A leucine on a helix of the target lies at the heart of this site, ringed by side chains from a nanobody's framework and loops. The target is vertebrate LAMTOR5, a subunit of the Ragulator complex.

Here is its sequence: MESALEEHLDETMKNPAVVGVLCTDQQGHTLGCRGSLTDDQGGVVSVLAQQAAALCKDPTDTPTVVLESDTGNVLVRRHGTITVAVHKIAS

And here is the starting nanobody: QVQLQESGGGLVQPGGSLRLSCAASGYPDDNAIMNWVRQAPGEGREWVSGISVPHGLKYYADSVKGRFTIARDNVKNTLYLLMDSLKSDDTAVYYCARVDLTYDGQISEIYWGQGTQVTVSS

Structure prediction before any mutation:
């Protein structure tokens, strides 16, 4: 339900190291976002997670993809049909 | 036609370092991702790292972040993986892989090299 997703996004943002969160569907359409991550980034994070998973033998083994940036790391992981990206600053 | 050739594997002690190379030919420099993928004995393939082409965005599996560095030399058309702080569970055959993307972000083709063996043993 939308309220459960919104609560999860809000809970994720309570961690002081987290400055952004983004959730997408399988096509990269944004389901919700907060902070430093915006809905126009859904396509990129979805593609990165999708291509990494396609290179693994076991389709249920979904890697955590880490993008390094000047402002910290963006951690991207698939959870079933949803892709979640979390922007964490270096602590 | 796309051709990928890995080199640089070998035997190294825990804590050691290696640099892998992947010479690439036969493709335009367009919308793609160049990757390192590894396969330990008796295991499935594990994605290690990728770099986008032409933009150069680098990303890593959580298991190697901070220890491995991916790089690409645009002039030589060569992909590198710099591996530091190697552990015994890094032992695997390492493959270079190119994933071609359509403009809407769909995978259109995947190309694989033949692999290079990395063994981390005390």
């Amino acid at each position: 339900m939308e309220s459960a997703l919104e609560e999860h996004l809000d809970e994720t943002m309570k961690n002081p190291a987290v400055v952004g969160v983004l959730c997408t569907d399988q096509q990269g359409h944004t389901l919700g976002c907060r902070g430093s991550l915006t809905d126009d980034q859904g396509g990129v994070v979805s593609v990165l997670a999708q291509q990494a998973a396609a290179l693994c033998k076991d389709p249920t083994d979904t890697p955590t993809v880490v993008l390094e940036s000047d402002t910290g790391n963006v951690l991207v992981r698939r959870h079933g049909t949803i892709t979640v990206a979390v922007h964490k600053i270096a602590s | 036609q796309v051709q990928l050739q890995e080199s640089g594997g070998g035997l190294v002690q825990p804590g050691g370092s290696l640099r892998l190379s992947c010479a690439a030919s036969g493709y335009p420099d367009d919308n793609a991702i160049m990757n390192w993928v590894r396969q330990a004995p008796g295991e499935g393939r594990e994605w290690v790292s990728g770099i986008s082409v032409p933009h150069g965005l680098k990303y890593y599996a959580d298991s190697v972040k901070g220890r491995f560095t991916i790089a690409r030399d645009n002039v030589k058309n060569t992909l590198y993986l710099l591996m530091d702080s190697l552990k015994s569970d890094d032992t695997a055959v390492y493959y270079c892989a190119r994933v071609d993307l359509t403009y809407d972000g769909q995978i259109s083709e995947i190309y694989w090299g033949q692999g290079t063996q990395v063994t981390v043993s005390s």

Numbering runs sequentially along each chain, without an antibody scheme. Every structure and outcome here is computed, with nothing measured in a lab.

That leucine is the target's Leu55, surrounded by the binder's Asn35, Val37, Val99, Ile110 and Trp112. The same target helix presents Val47, Leu48 and Gln51, and a neighboring strand offers Val65 through Glu68. All changes are in the binder, and each mutant is compared with its parent, the best design so far.

We begin with valine in place of both Ala97 and Gln106, and predicted binding is sharply reduced. In the parent, these CDR3 residues only graze the target, at Leu55 and Gln50 respectively. The mutant cannot be placed reliably on the target, and such light contacts do little to explain why.

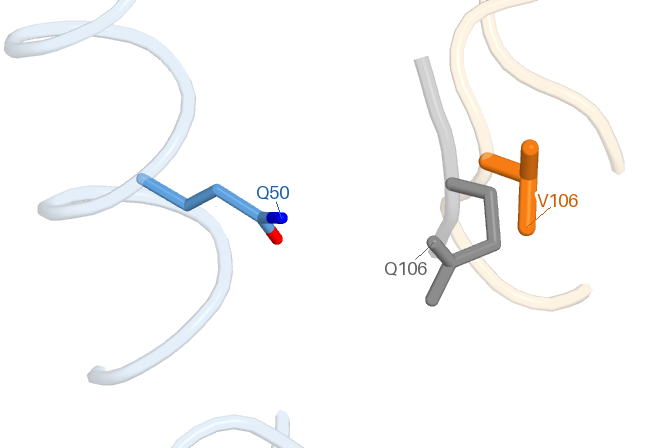
Valine in place of Gln106, overlaid on the parent's pose near target Gln50, with the old side chain gray, the new one orange and the target blue. The close-ups each come from a single predicted structure, whose polar contacts are dashed; the text goes by what most predictions agree on, which may be fewer bonds.

Leucine in place of Tyr59, with aspartate in place of Leu101, is predicted to destabilize the complex severely. Tyr59 lies against the target's Leu48, Val65 and Leu67, while Leu101 covers its Val47. No dependable binding geometry emerges. A charge beside that valine could be costly, but either change may be responsible.

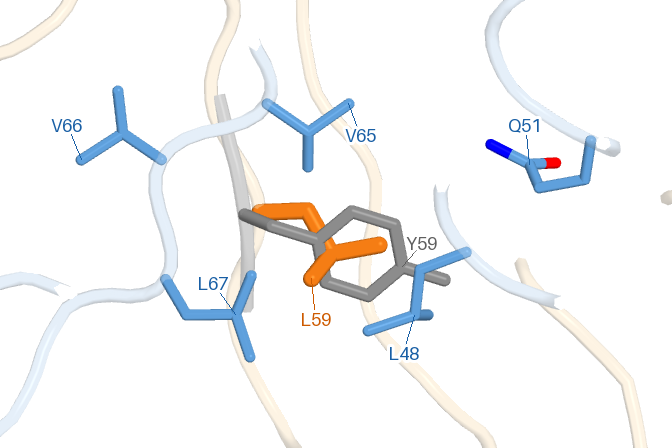
Leucine in place of Tyr59, with target Leu48, Gln51, Val65 and Leu67.

With glutamine in place of both Asn35 and Val99, the mutant scores far below the parent. Both original residues touch the target's Leu55, and Asn35 also hydrogen-bonds to its Gln51. The new arrangement is uncertain, though longer polar side chains may fit poorly around an enclosed leucine.

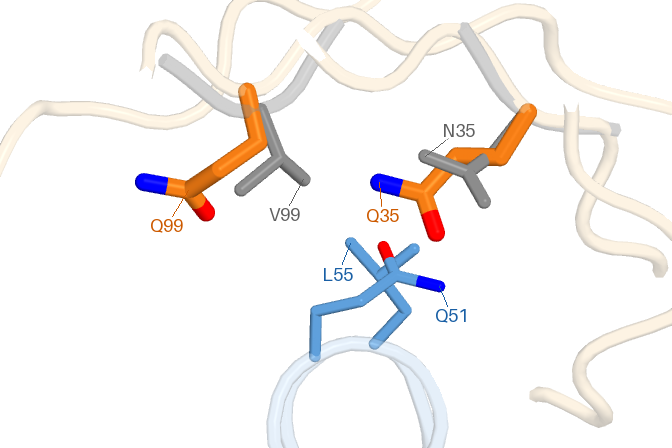
Glutamine in place of Asn35 and Val99, overlaid on the parent's pose beside target Gln51 and Leu55.

Now take valine in place of Ala97 and lysine in place of Val99. This is predicted to be highly damaging. Val99 gives the target's Leu55 a nonpolar neighbor, and Ala97 just reaches the same leucine. We have no trustworthy structure to inspect, but crowding or a buried charge would be plausible causes.

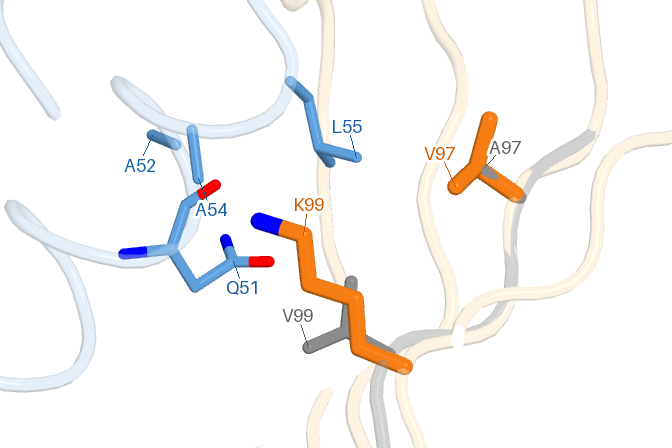
Valine in place of Ala97 and lysine in place of Val99, superimposed on the parent near target Gln51, Ala54 and Leu55.

Glutamine in place of Ile33, together with serine in place of Asn35, greatly reduces predicted binding. Both CDR1 residues meet the target's Gln51 in the parent. The mutant's placement is unresolved; serine may be too short to keep the hydrogen bond, and glutamine lacks isoleucine's greasy surface.

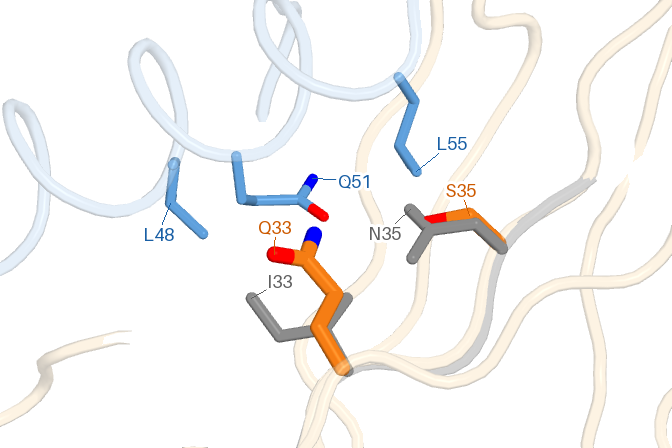
Glutamine in place of Ile33 and serine in place of Asn35, set on the parent's pose by target Leu48, Gln51 and Leu55.

Isoleucine in place of Tyr59, with aspartate in place of Ser108, is predicted to stabilize the complex. Ile59 touches the same target residues as the tyrosine, Leu48, Val65 and Leu67, and binder position 108 has no lasting contact before or after. The binder's Asp62 actually stops resting against the target's Thr64. Perhaps a compact, branched side chain suits this patch better, but the contacts don't settle which change helps. Both carry forward into the new parent.

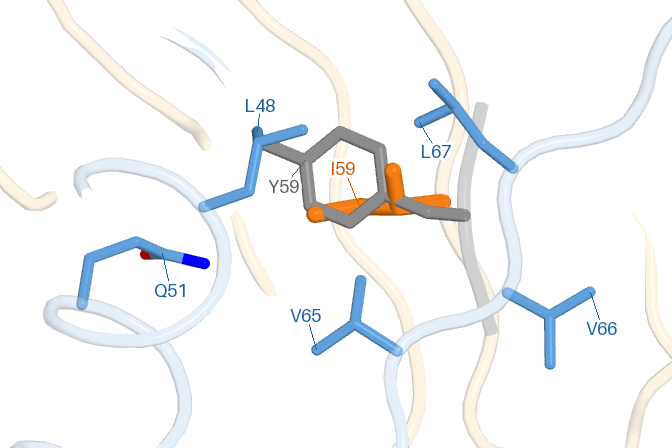
Isoleucine in place of Tyr59, with target Leu48, Gln51, Val65 and Leu67.

A mutant with leucine in place of His55 and isoleucine in place of Leu57 is predicted to bind much more weakly. His55 has no regular partner, whereas Leu57 now spans the target's Leu48 and Leu67. Branching nearer the backbone might spoil that fit, although the modelled complex is too uncertain to show it.

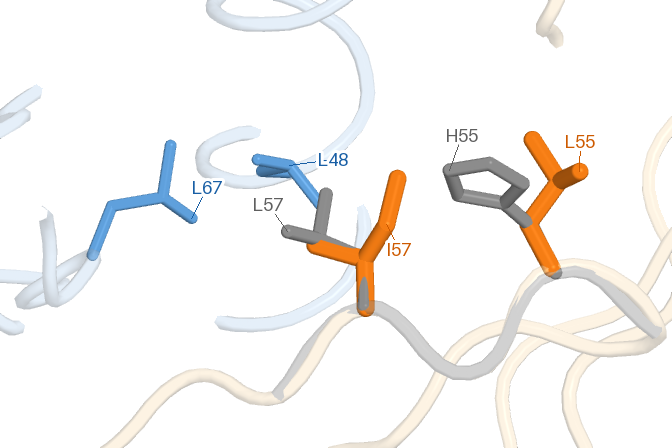
Leucine in place of His55 and isoleucine in place of Leu57, overlaid on the parent near target Leu48 and Leu67.

Put threonine in place of Ile107 and leucine in place of Ile110, and the design scores far below its parent. These isoleucines lean on the target's Gln51 and Leu55, respectively. The changes look mild, yet no convincing pose survives, suggesting that size or shape matters at one or both positions.

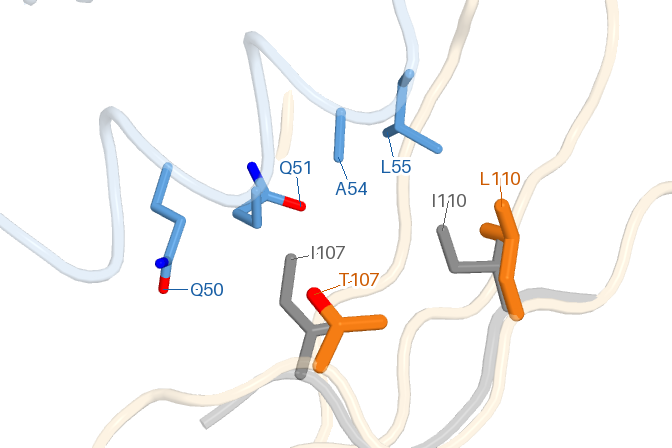
Threonine in place of Ile107 and leucine in place of Ile110, set on the parent's pose by target Gln50, Gln51 and Leu55.

Leucine in place of Ile33 and histidine in place of Ile107 are together predicted to be very damaging. Both isoleucines contact the target's Gln51, and their replacements cannot be located with confidence. Although glutamine is polar, its methylene groups may favor these close-fitting aliphatic neighbors.

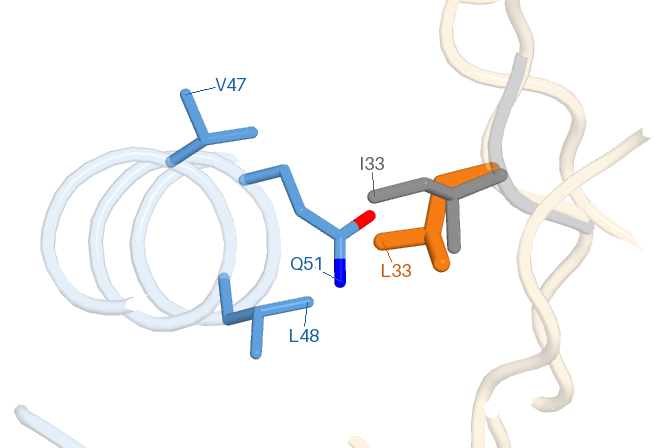
Leucine in place of Ile33, superimposed on the parent beside target Val47, Leu48 and Gln51.

Next come valine in place of Leu57 and tryptophan in place of Ile110, and predicted binding is greatly reduced. Valine may fall short of the target's Leu48 and Leu67, which Leu57 reaches, while tryptophan may overfill the space beside its Leu55. Without a reliable structure, both remain inferences.

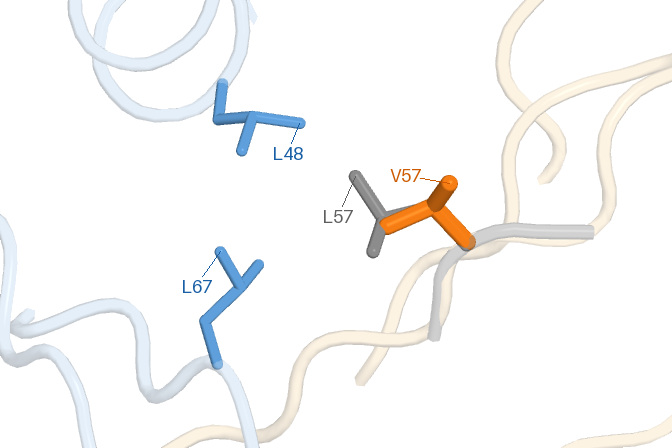
Valine in place of Leu57, overlaid on the parent's pose near target Leu48 and Leu67.

With serine in place of Ala32 and tyrosine in place of Ser52, predicted binding is improved. Neither original residue holds a steady contact, nor does Ser32, but Tyr52 reaches the target's Val44 and Leu48. Elsewhere, the binder's Ile33 gains target Leu48 and its Val99 gains target Gln51, while its Leu57 loses target Leu67. The ring covering more nonpolar helix is the likeliest explanation, though it isn't tested alone. This mutant becomes the parent.

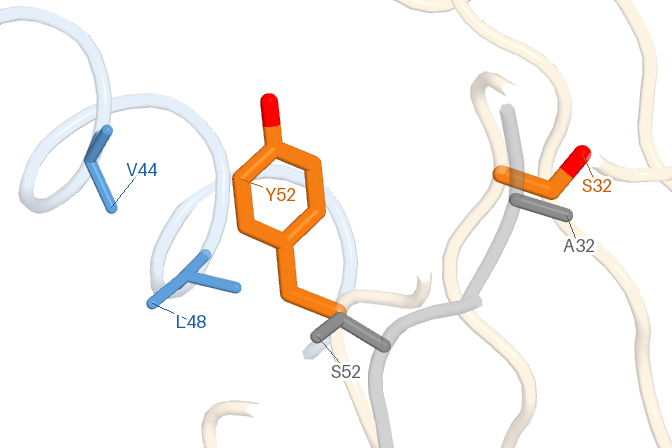
Serine in place of Ala32 and tyrosine in place of Ser52, with target Val44 and Leu48.

Leucine in place of Tyr52, with tyrosine in place of Ile59, is predicted to destabilize the complex strongly. Leu52 only brushes the target's Val44 and misses its Leu48. Tyr59 keeps isoleucine's partners and adds a hydrogen bond to the target's Gln51. Some contacts appear elsewhere, but the binder's Ile33, Ala97 and Val99 lose touch with target Leu48, Leu55 and Gln51, respectively. Looser packing along the helix may outweigh the gains.

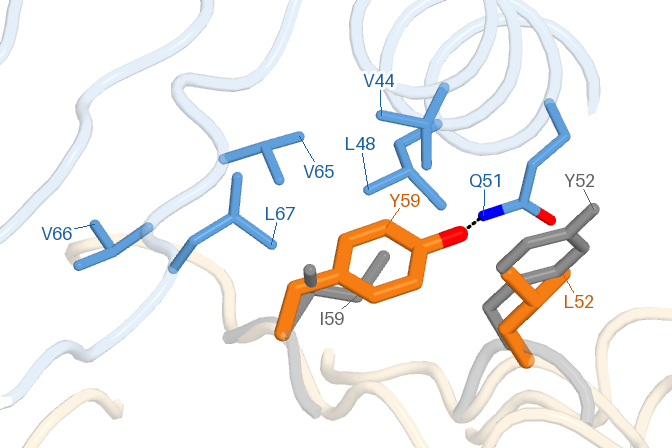
Leucine in place of Tyr52 and tyrosine in place of Ile59, with target Val44, Leu48, Gln51 and Leu67.

The mutant with leucine in place of His55 and tyrosine in place of Ile59 scores far below the parent. Binder position 55 skims the target's Val44 either way. Tyr59 again hydrogen-bonds to target Gln51, while the binder's Ile33 and Ile107 lose target Leu48 and Gln50, respectively. Since Tyr52 is intact, suspicion falls on Tyr59, although the new leucine also appeared in an earlier poorly scoring mutant.

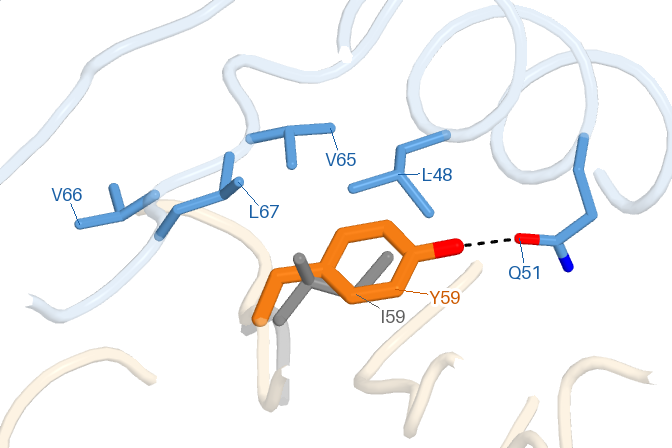
Tyrosine in place of Ile59, with target Leu48, Gln51, Val65 and Leu67.

Arginine in place of Pro54 and leucine in place of Gly105 give a mutant predicted to bind more tightly. Binder position 54 makes no persistent contact in either form. But where glycine scarcely reaches the target's Val47, Leu105 covers its Gly43, Val44 and Val47. The binder's Lys58 gains a backbone hydrogen bond with target Glu68, its Gln106 bonds to the backbone of target Gln27, and its Leu57 recovers target Leu67. The added nonpolar coverage probably helps, and both changes pass into the new parent.

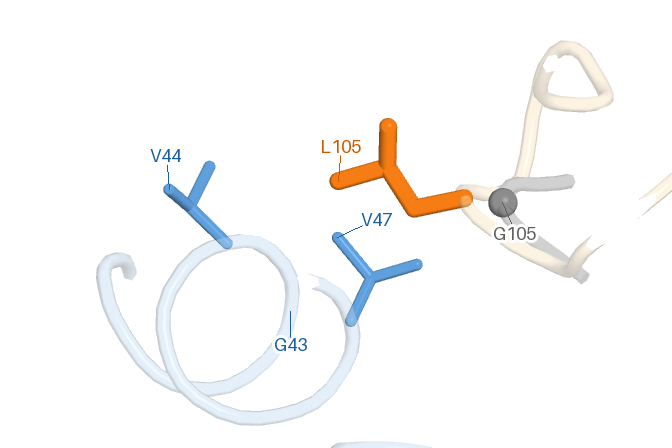
Leucine in place of Gly105, with target Gly43, Val44 and Val47.

On this background, leucine in place of Tyr52 and tyrosine in place of Ile59 sharply reduce predicted binding. Leu52 gives up the ring's hold on target Val44 and Leu48. Tyr59 bonds to target Gln51 but loses target Val66, and the newly acquired hydrogen bonds from the binder's Lys58 and Gln106 disappear. A restored backbone bond between binder Asp62 and target Thr64 apparently cannot compensate.

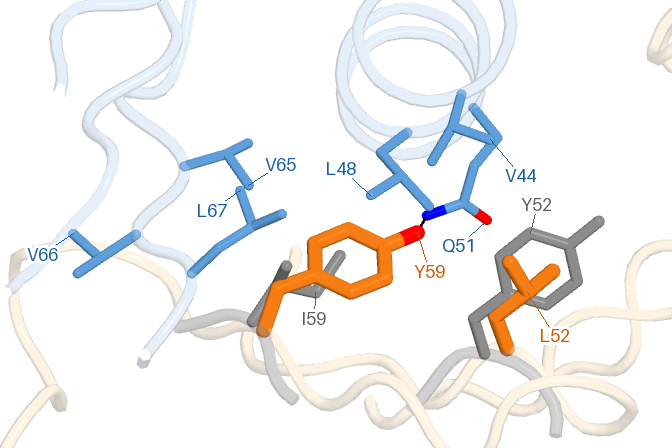
Leucine in place of Tyr52 and tyrosine in place of Ile59, with target Val44, Leu48, Gln51 and Val66.

Isoleucine in place of Val99, alongside threonine in place of Leu101, is predicted to be severely damaging. Val99 nestles against the target's Gln51 and Leu55, and Leu101 against its Val47. The mutant has no clear docking position; extra bulk at the first site or lost nonpolar surface at the second could account for that.

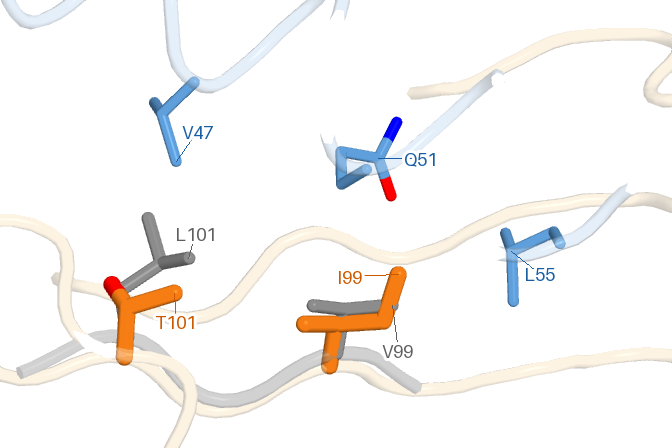
Isoleucine in place of Val99 and threonine in place of Leu101, overlaid on the parent near target Val47, Gln51 and Leu55.

With tyrosine in place of Ile59 and leucine in place of Ala97, the nanobody is predicted to bind far more weakly. Ile59 contacts the target's Leu48 and Val65 through Leu67, and Ala97 now sits against its Leu55. Both replacements are larger and may crowd the interface, but the predicted geometry is too doubtful to tell.

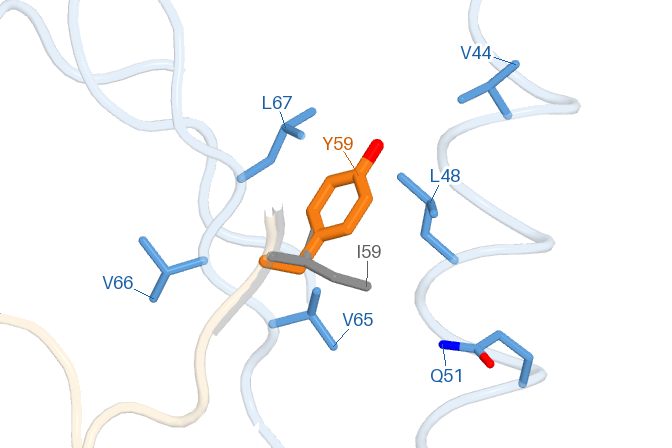
Tyrosine in place of Ile59, superimposed on the parent by target Leu48, Gln51, Val65 and Leu67.

So the best design overall carries Ser32, Tyr52, Arg54, Ile59, Leu105 and Asp108. It scores far above the start, and its interface is predicted with confidence.

Its sequence is: QVQLQESGGGLVQPGGSLRLSCAASGYPDDNSIMNWVRQAPGEGREWVSGIYVRHGLKIYADSVKGRFTIARDNVKNTLYLLMDSLKSDDTAVYYCARVDLTYDLQIDEIYWGQGTQVTVSS

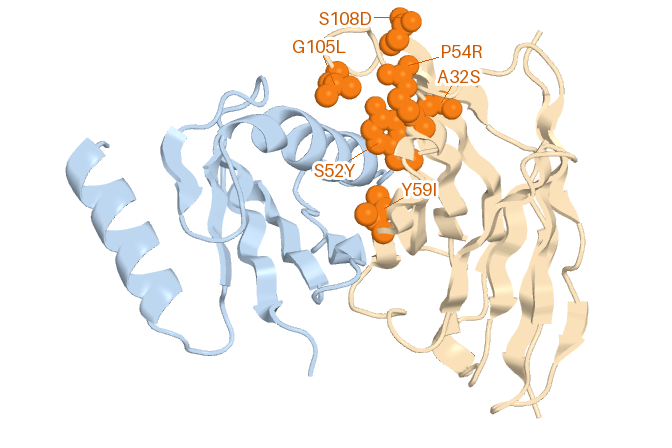
The whole final complex, with the target pale blue, the binder pale orange and side chains that differ from the start as orange spheres.

What does this target want from a binder? The predictions favor a snug, mostly nonpolar enclosure for its Leu55, built from the binder's Val37, Val99, Ile110, Trp112 and a small Ala97. Around the target's Gln51, they favor a hydrogen bond from binder Asn35 and isoleucines at positions 33 and 107. Further along the helix, they favor the binder's aromatic Tyr52 over target Val44 and Leu48, and its Leu101 and Leu105 over target Val47. At the target's strand, the binder's Trp47, Leu57 and compact Ile59 supply hydrophobic contact, its Lys58 and Tyr60 make backbone hydrogen bonds, and its Lys65 forms a salt bridge with target Glu68.

Because the changes come in pairs, each single preference is an inference. Still, the predictions argue against adding charge or bulk around the target's Leu55, putting polar side chains over its Val47, or returning to tyrosine at binder position 59, even for an extra hydrogen bond. They favor keeping the shapes that already fit around Leu55 and Gln51, and extending small binder residues at the rim onto uncovered nonpolar surface.